# A nanobody against a mycobacterial IPT/TIG domain-containing protein

This site, on an IPT/TIG domain-containing protein from Mycobacterium, mixes exposed aromatic and aliphatic side chains with aspartates and histidines. A binder has to cover the greasy patches without depriving their polar neighbors of hydrogen-bond partners. All structures and binding effects described here come from computation, not measurement.

Target sequence: MANDAPDAPAPPPQPAPPAGPVITAVGGRVLITGAGFLPNHSVTVRITRAGDDIADYLTYTTDADGRLSATLPPTAVAETAQIAASDHRPDPHGDHGLLWSNTVTVADGA

Starting nanobody: QVQLVESGGGLVQVGGSLRLSCVVSGSDIDLYALGWYRQAPGKRREMVADIFPDGNTLYAGSVKGRFTISRDNAKKTSYLQMNNVKPEDTGVYYCRLTPFNSYWGQGTQVTVSS

Structure prediction before any mutation:
């Protein structure tokens, strides 16, 4: 019997890439990498944990290609955390009027 | 060990101004973010302002344009200039030194009266 049943509906179009910088949690661990930042520039990394109303902030510097490589302290990710980063470019739609990367979730290592 | 001591709190009339100071001892502050946070009765502690080692700042929407955070690394001091204060600015104001083992001051009371 041939598998000529009507095709399932086409998947929805892939969302457009974010307009700003993009970060990734490497292996779901303490290493955050990113691209699309200003080169040789300070980046604020914001860490928000569930059940905690207060974010932590870390400062890193991008390389000449605008890439971020940020090793977070283990205490920053001892519990599940949401991570975003900004090089402080203005964005009237962003938190605090700034352009933020996508948000990544880092699960605890327990 | 690391200590943070706030000063400058008190009673201020609506529309008035007040300047808070936070002196850090037991650590350099050059590589740390300095923040001001506040807690009103029955509410959670909330961010008011942060200033980063590179001089960039963040403000809560409710204080932007009215409050200014600054730092003097040589004096190991953070300042919060509060202008045009409103009743909703009443609370205990805490100084914070981050990252990692976040350090908090004891708090200083700000009371805005009409």
């Amino acid at each position: 019997m041939a598998n000529d049943a009507p095709d399932a509906p086409a998947p929805p179009p892939q969302p457009a890439p974010p307009a700003g910088p993009v970060i990734t949690a490497v292996g779901g661990r303490v290493l955050i990498t990113g691209a699309g930042f200003l080169p040789n520039h300070s980046v604020t990394v914001r860490i928000t944990r569930a059940g905690d109303d207060i974010a932590d902030y870390l400062t890193y510097t991008t390389d000449a290609d605008g890439r971020l490589s940020a090793t977070l302290p283990p205490t920053a990710v001892a519990e599940t955390a949401q991570i975003a980063a900004s090089d402080h470019r203005p964005d009237p739609h962003g938190d605090h009027g700034l352009l933020w990367s996508n948000t990544v979730t880092v699960a605890d290592g327990a | 060990q690391v200590q943070l001591v706030e000063s400058g709190g008190g009673l201020v009339q609506v529309g008035g101004s007040l300047r808070l100071s936070c002196v850090v001892s037991g650590s350099d502050i050059d590589l740390y973010a300095l923040g001001w946070y506040r807690q009103a009765p029955g509410k959670r502690r909330e961010m008011v302002a942060d200033i980063f080692p590179d001089g960039n700042t963040l403000y809560a929407g409710s204080v932007k344009g009215r409050f200014t955070i600054s730092r003097d690394n040589a004096k190991k001091t953070s300042y919060l200039q509060m202008n045009n204060v409103k009743p909703e600015d009443t609370g205990v104001y805490y100084c914070r030194l981050t990252p990692f083992n976040s350090y908090w001051g004891q708090g200083t009371q700000v009371t805005v009266s009409s």

Numbering runs sequentially along each chain, not by an antibody scheme. At the start, the binder's CDR2 lies against target Tyr57, His88 and His96, CDR3 reaches target Asp56 and Leu58, and the framework covers target Ile54. Each variant is built on and compared with the working design, the best so far.

## The loops around target Tyr57

With F52Y/R96I, predicted binding is far weaker, and the starting sequence remains the working design. Binder Phe52 packs against target Thr44, Tyr57 and His88, while binder Arg96 forms a salt bridge with target Asp56 and a hydrogen bond to the backbone of target Ala55. The variant has no reliable pose. Isoleucine can make neither polar interaction, a plausible cause, although the added hydroxyl at position 52 may also matter.

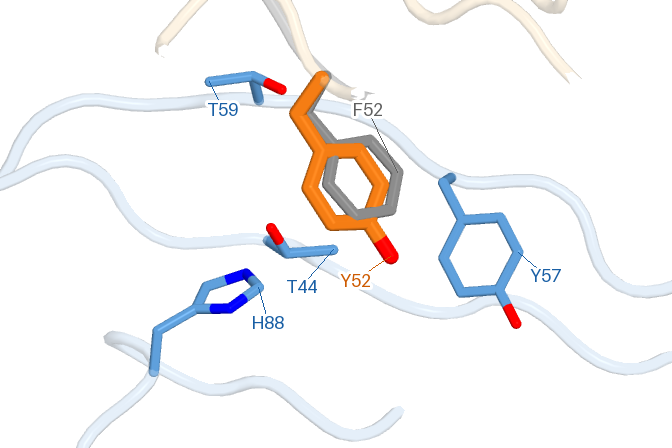
F52Y, laid onto the earlier design's pose near target Thr44, Tyr57 and His88, with the old side chain gray, the new one orange and target residues blue. Throughout, dashed lines are the polar contacts of just the one model drawn; a bond that most other predictions lack is treated as absent in the text.

T57S/F100G leaves computed binding about level and is not kept. Binder position 57 gives up a marginal touch on target His88. Binder Phe100 packs on target Leu58 and Pro73, whereas glycine only skims that area. A new hydrogen bond from binder Ser102 to target Asp56 may offset the missing ring.

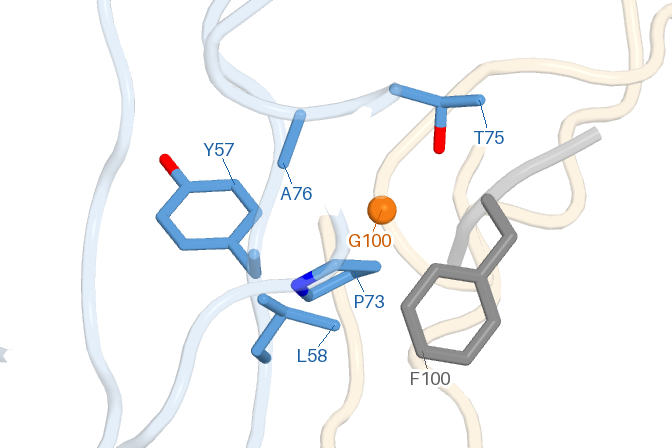
F100G near target Tyr57, Leu58 and Pro73.

P99G/F100L is predicted to bind more weakly and is dropped. Binder Leu100 still reaches target Pro73, but neither substituted residue now packs on target Leu58. Binder Thr98 settles against target Tyr57, while binder Asp54 loses its hydrogen bond to target Ser42. Trading proline for glycine may loosen CDR3, though the substitutions cannot be judged separately.

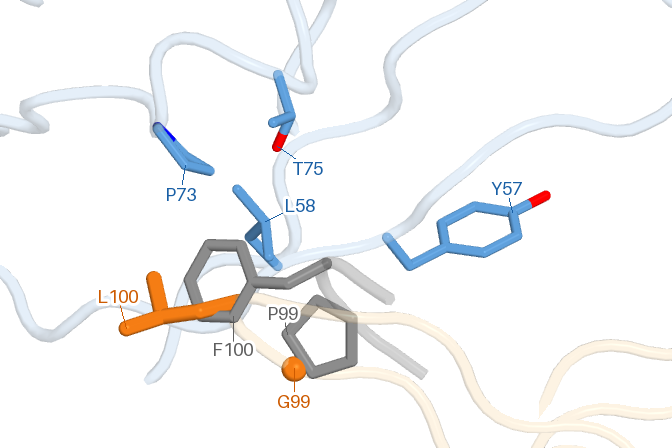
P99G/F100L near target Tyr57, Leu58 and Pro73.

A33V, in CDR1, is computed to be unfavorable and is set aside. Binder Ala33 has no consistent target contact, and valine reaches target Tyr57. However, binder Leu58 comes off that ring, and binder Asp54 leaves target Ser42 for His88, losing its hydrogen bond. The branched side chain seems to add its contact by displacing others.

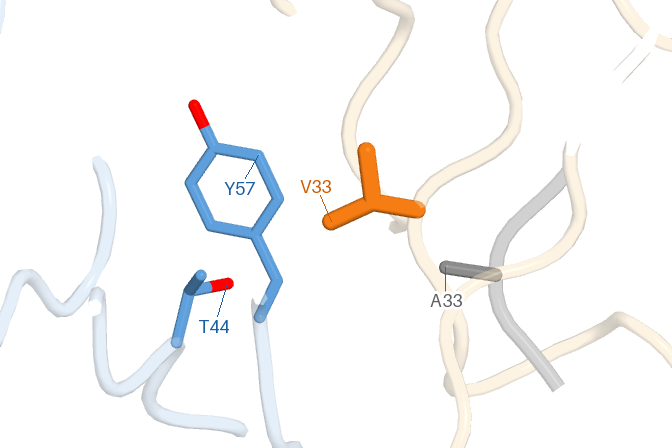
A33V beside target Thr44 and Tyr57.

For P53V/P99N, the predicted effect is positive, and the pair enters the working design. Binder Val53 packs on target Thr59, which proline only brushed, while binder Asn99 trades proline's packing on target Leu58 for light contact along the strand. Binder Asp50 gains a hydrogen bond to target Tyr57, and binder Asp54 switches its hydrogen bond from target Ser42 to His88. Binder Met47 meets target His96, and binder Leu58 leaves target Tyr57. Replacing both prolines may let the loops settle differently, but neither substitution can take sole credit.

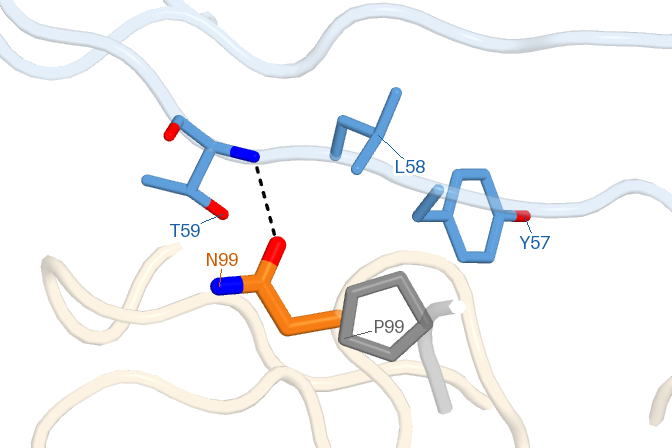
P99N alongside target Tyr57, Leu58 and Thr59.

Computed binding goes down sharply with T98M, so threonine stays. Binder Thr98 only grazes target Tyr57, and methionine packs against it, as binder Leu58 again does. Yet binder Asp50 loses its hydrogen bond to that tyrosine, binder Met47 leaves target His96, and binder Asp54 shifts its packing from target Ser42 to His88. In this setting, the longer side chain appears to disturb its neighbors.

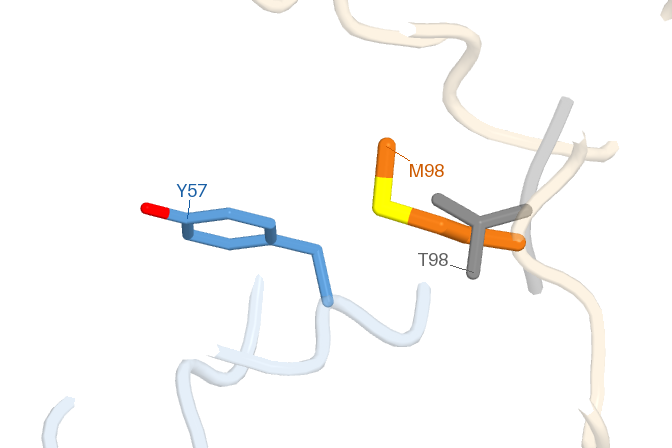
T98M against target Tyr57.

T98W is also predicted to bind far more weakly and is discarded. No dependable pose emerges to replace the one in which binder Thr98 lightly touches target Tyr57. A rigid, bulky indole may simply not fit beside that ring.

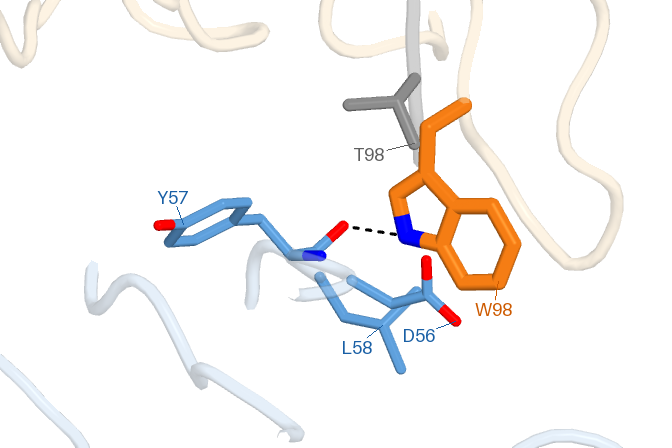
T98W near target Asp56, Tyr57 and Leu58.

## Target Asp56, the adjoining strand and the histidines

The predicted effect of L58D/R96Y is strongly negative, leaving the working design unchanged. Binder Leu58 packs on target His96 and Leu98, and binder Arg96 pairs with target Asp56. The variant, which has no convincing pose, puts a charge on a packing surface and removes the salt bridge. Either could be responsible.

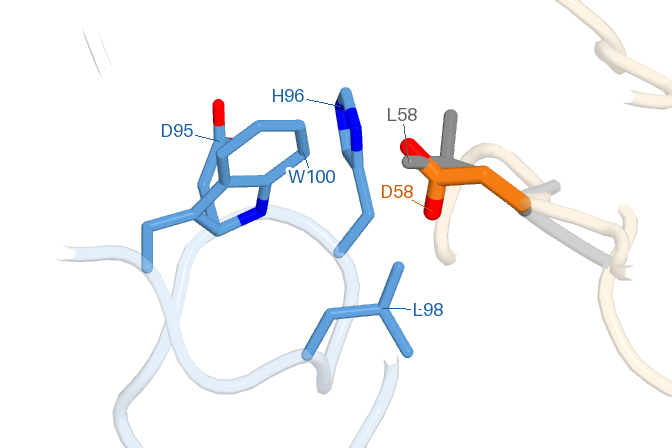
L58D near target Asp95, His96 and Leu98.

R96T alone makes predicted binding far weaker and is not adopted. Again no reliable pose is found. Threonine is polar but short and neutral, so it presumably cannot replace binder Arg96 at target Asp56 or the Ala55 backbone. Together with the isoleucine and tyrosine variants, this points to a need for arginine's reach and charge.

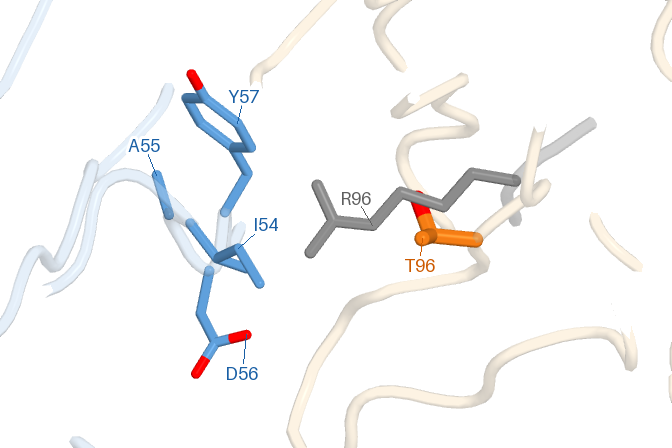
R96T near target Ile54, Ala55 and Asp56.

N99L is computed to be highly unfavorable, and asparagine is retained. Both side chains touch the target strand only lightly, but with leucine the hydrogen bonds from binder Asp50 to target Tyr57 and from binder Asp54 to target His88 disappear. Binder Val53 also leaves target Thr59, though binder Leu58 regains target Tyr57. Asn99 may therefore act indirectly, by supporting the arrangement of the loops.

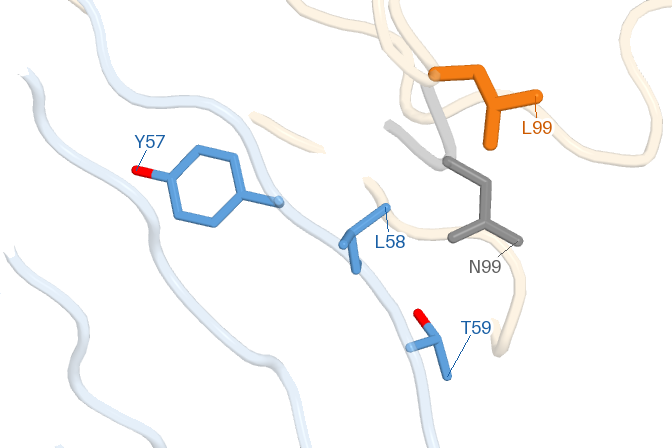
N99L alongside target Tyr57, Leu58 and Thr59.

With N56T, predicted binding is stronger, and the substitution is carried forward. Binder Asn56 packs on target His88; threonine keeps that contact and adds target Leu98, a nonpolar partner that plausibly suits its methyl group. Binder Asp54 shifts its packing from target Ser42 to His88. The gain comes despite losing binder Met47's contact with target His96 and a backbone hydrogen bond between binder Phe100 and target Tyr57.

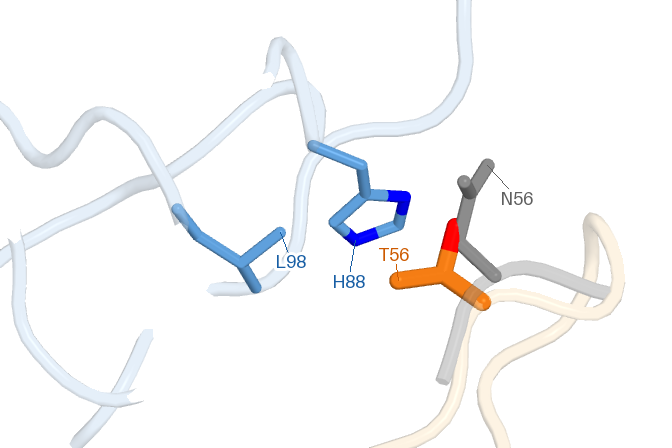
N56T beside target His88 and Leu98.

## Tyr57 and the rim of the site

T98M, now made with binder Thr56 present, is predicted to bind more tightly and joins the working design. Binder Thr98 already packs on target Tyr57 here, and methionine does so with no other contact gained or lost. Only N56T separates this from the earlier attempt. It may have settled the interface so that a flexible side chain can cover the ring without disruption, though the contacts alone do not explain the gain.

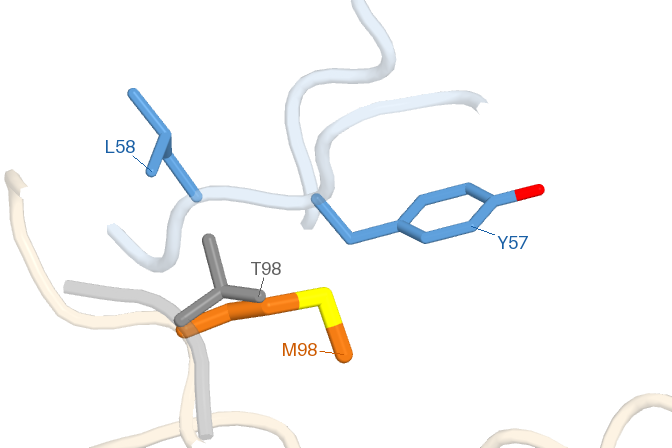
T98M near target Tyr57 and Leu58.

L58D on its own sends computed binding steeply down and is rejected. Binder Leu58 packs on target Tyr57 and His96. Aspartate keeps the histidine and hydrogen-bonds to it, but loses the tyrosine. Binder Leu31 also gains a backbone hydrogen bond to target Thr59, and binder Val53 meets target Ser42. These additions apparently cannot repay the lost nonpolar packing and the cost of partly burying a carboxylate.

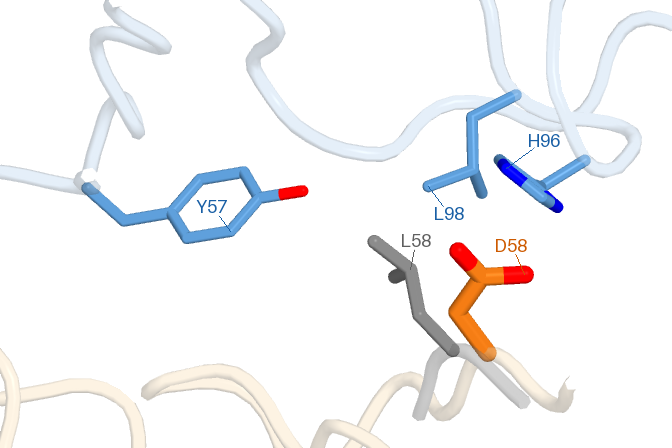
L58D near target Tyr57, His96 and Leu98.

Predicted binding is essentially unchanged by Y59F, which is not kept. Either ring at binder position 59 makes only glancing contact with target His96, suggesting that the hydroxyl contributes little. Binder Phe100 loses its packing on target Tyr60 at no evident cost.

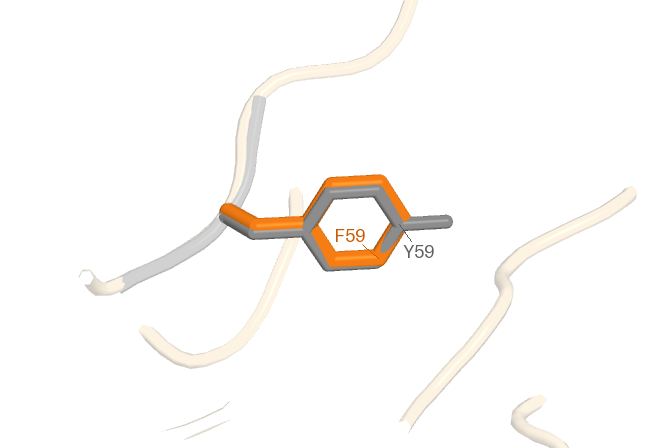
Y59F, with no target residue close enough to be drawn.

L31Q is computed to be about neutral, so leucine stays. Binder position 31 hardly reaches target Thr59 with either side chain, and binder Phe100 again leaves target Tyr60. This rim position probably lies too far out for its polarity to matter much.

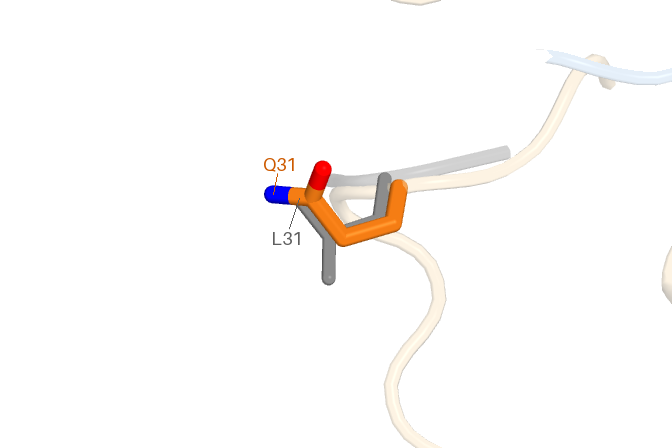
L31Q, with no target residue near enough to appear.

For D50Y, the predicted effect is strongly negative, and aspartate remains. Both residues at binder position 50 pack on target Tyr57, and binder Tyr59 gains a backbone hydrogen bond to target His96. The contacts do not account for the drop, though a large ring may crowd an already well-covered tyrosine.

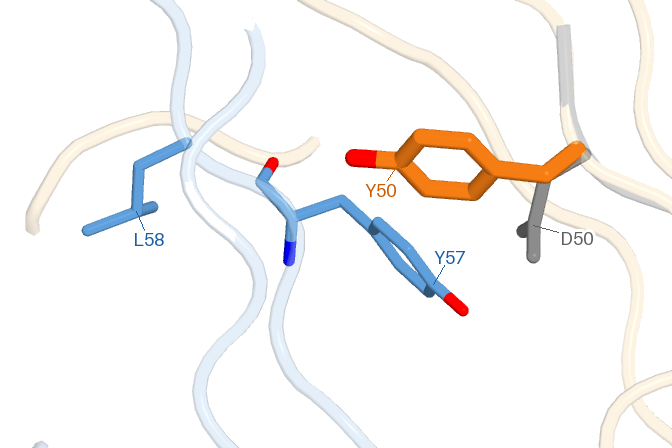
D50Y beside target Tyr57 and Leu58.

## The whole interface

The best design carries P53V/N56T/T98M/P99N. It has a confidently modelled interface and is predicted to bind far more tightly than the starting nanobody.

Final sequence: QVQLVESGGGLVQVGGSLRLSCVVSGSDIDLYALGWYRQAPGKRREMVADIFVDGTTLYAGSVKGRFTISRDNAKKTSYLQMNNVKPEDTGVYYCRLMNFNSYWGQGTQVTVSS

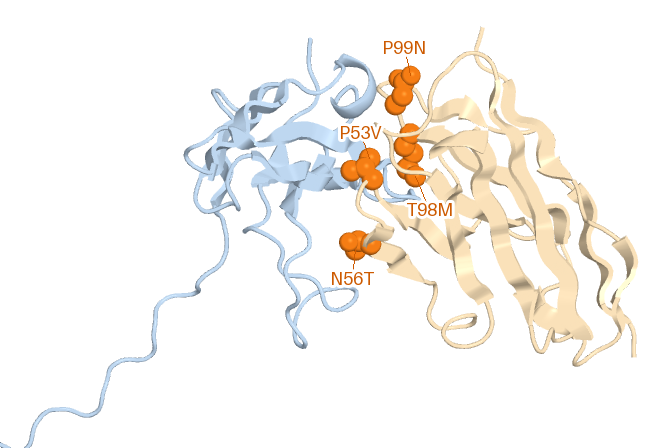
The final complex, with the target pale blue, the binder pale orange and side chains that differ from the start as orange spheres.

## What this target wants

The predictions favor a long, positive side chain at binder position 96, where arginine meets target Asp56 and the Ala55 backbone. Every variant lacking it has no reliable pose. Nearby, binder framework residues Tyr37 and Arg45 cover target Ile54.

Target Tyr57 is the center of the packing, surrounded by binder Asp50, Phe52, Leu58 and Met98. The predictions favor small aspartate over tyrosine at 50 and nonpolar leucine over aspartate at 58. Methionine at 98 is favored only with Thr56 present, and that threonine joins binder Asp54 at target His88 while also reaching target Leu98. Binder Val53, on target Thr59, and polar Asn99 are favored as a pair. Binder positions 31 and 59 tolerate the substitutions tried, and binder Phe100, though it packs on target Tyr60 and Pro73, appears replaceable in at least one setting.

The computed outcomes argue against removing Arg96, placing a negative charge at 58 or leucine at 99, and crowding target Tyr57 with valine at 33, tyrosine at 50 or tryptophan at 98. A new contact is best judged by what it does to those already there.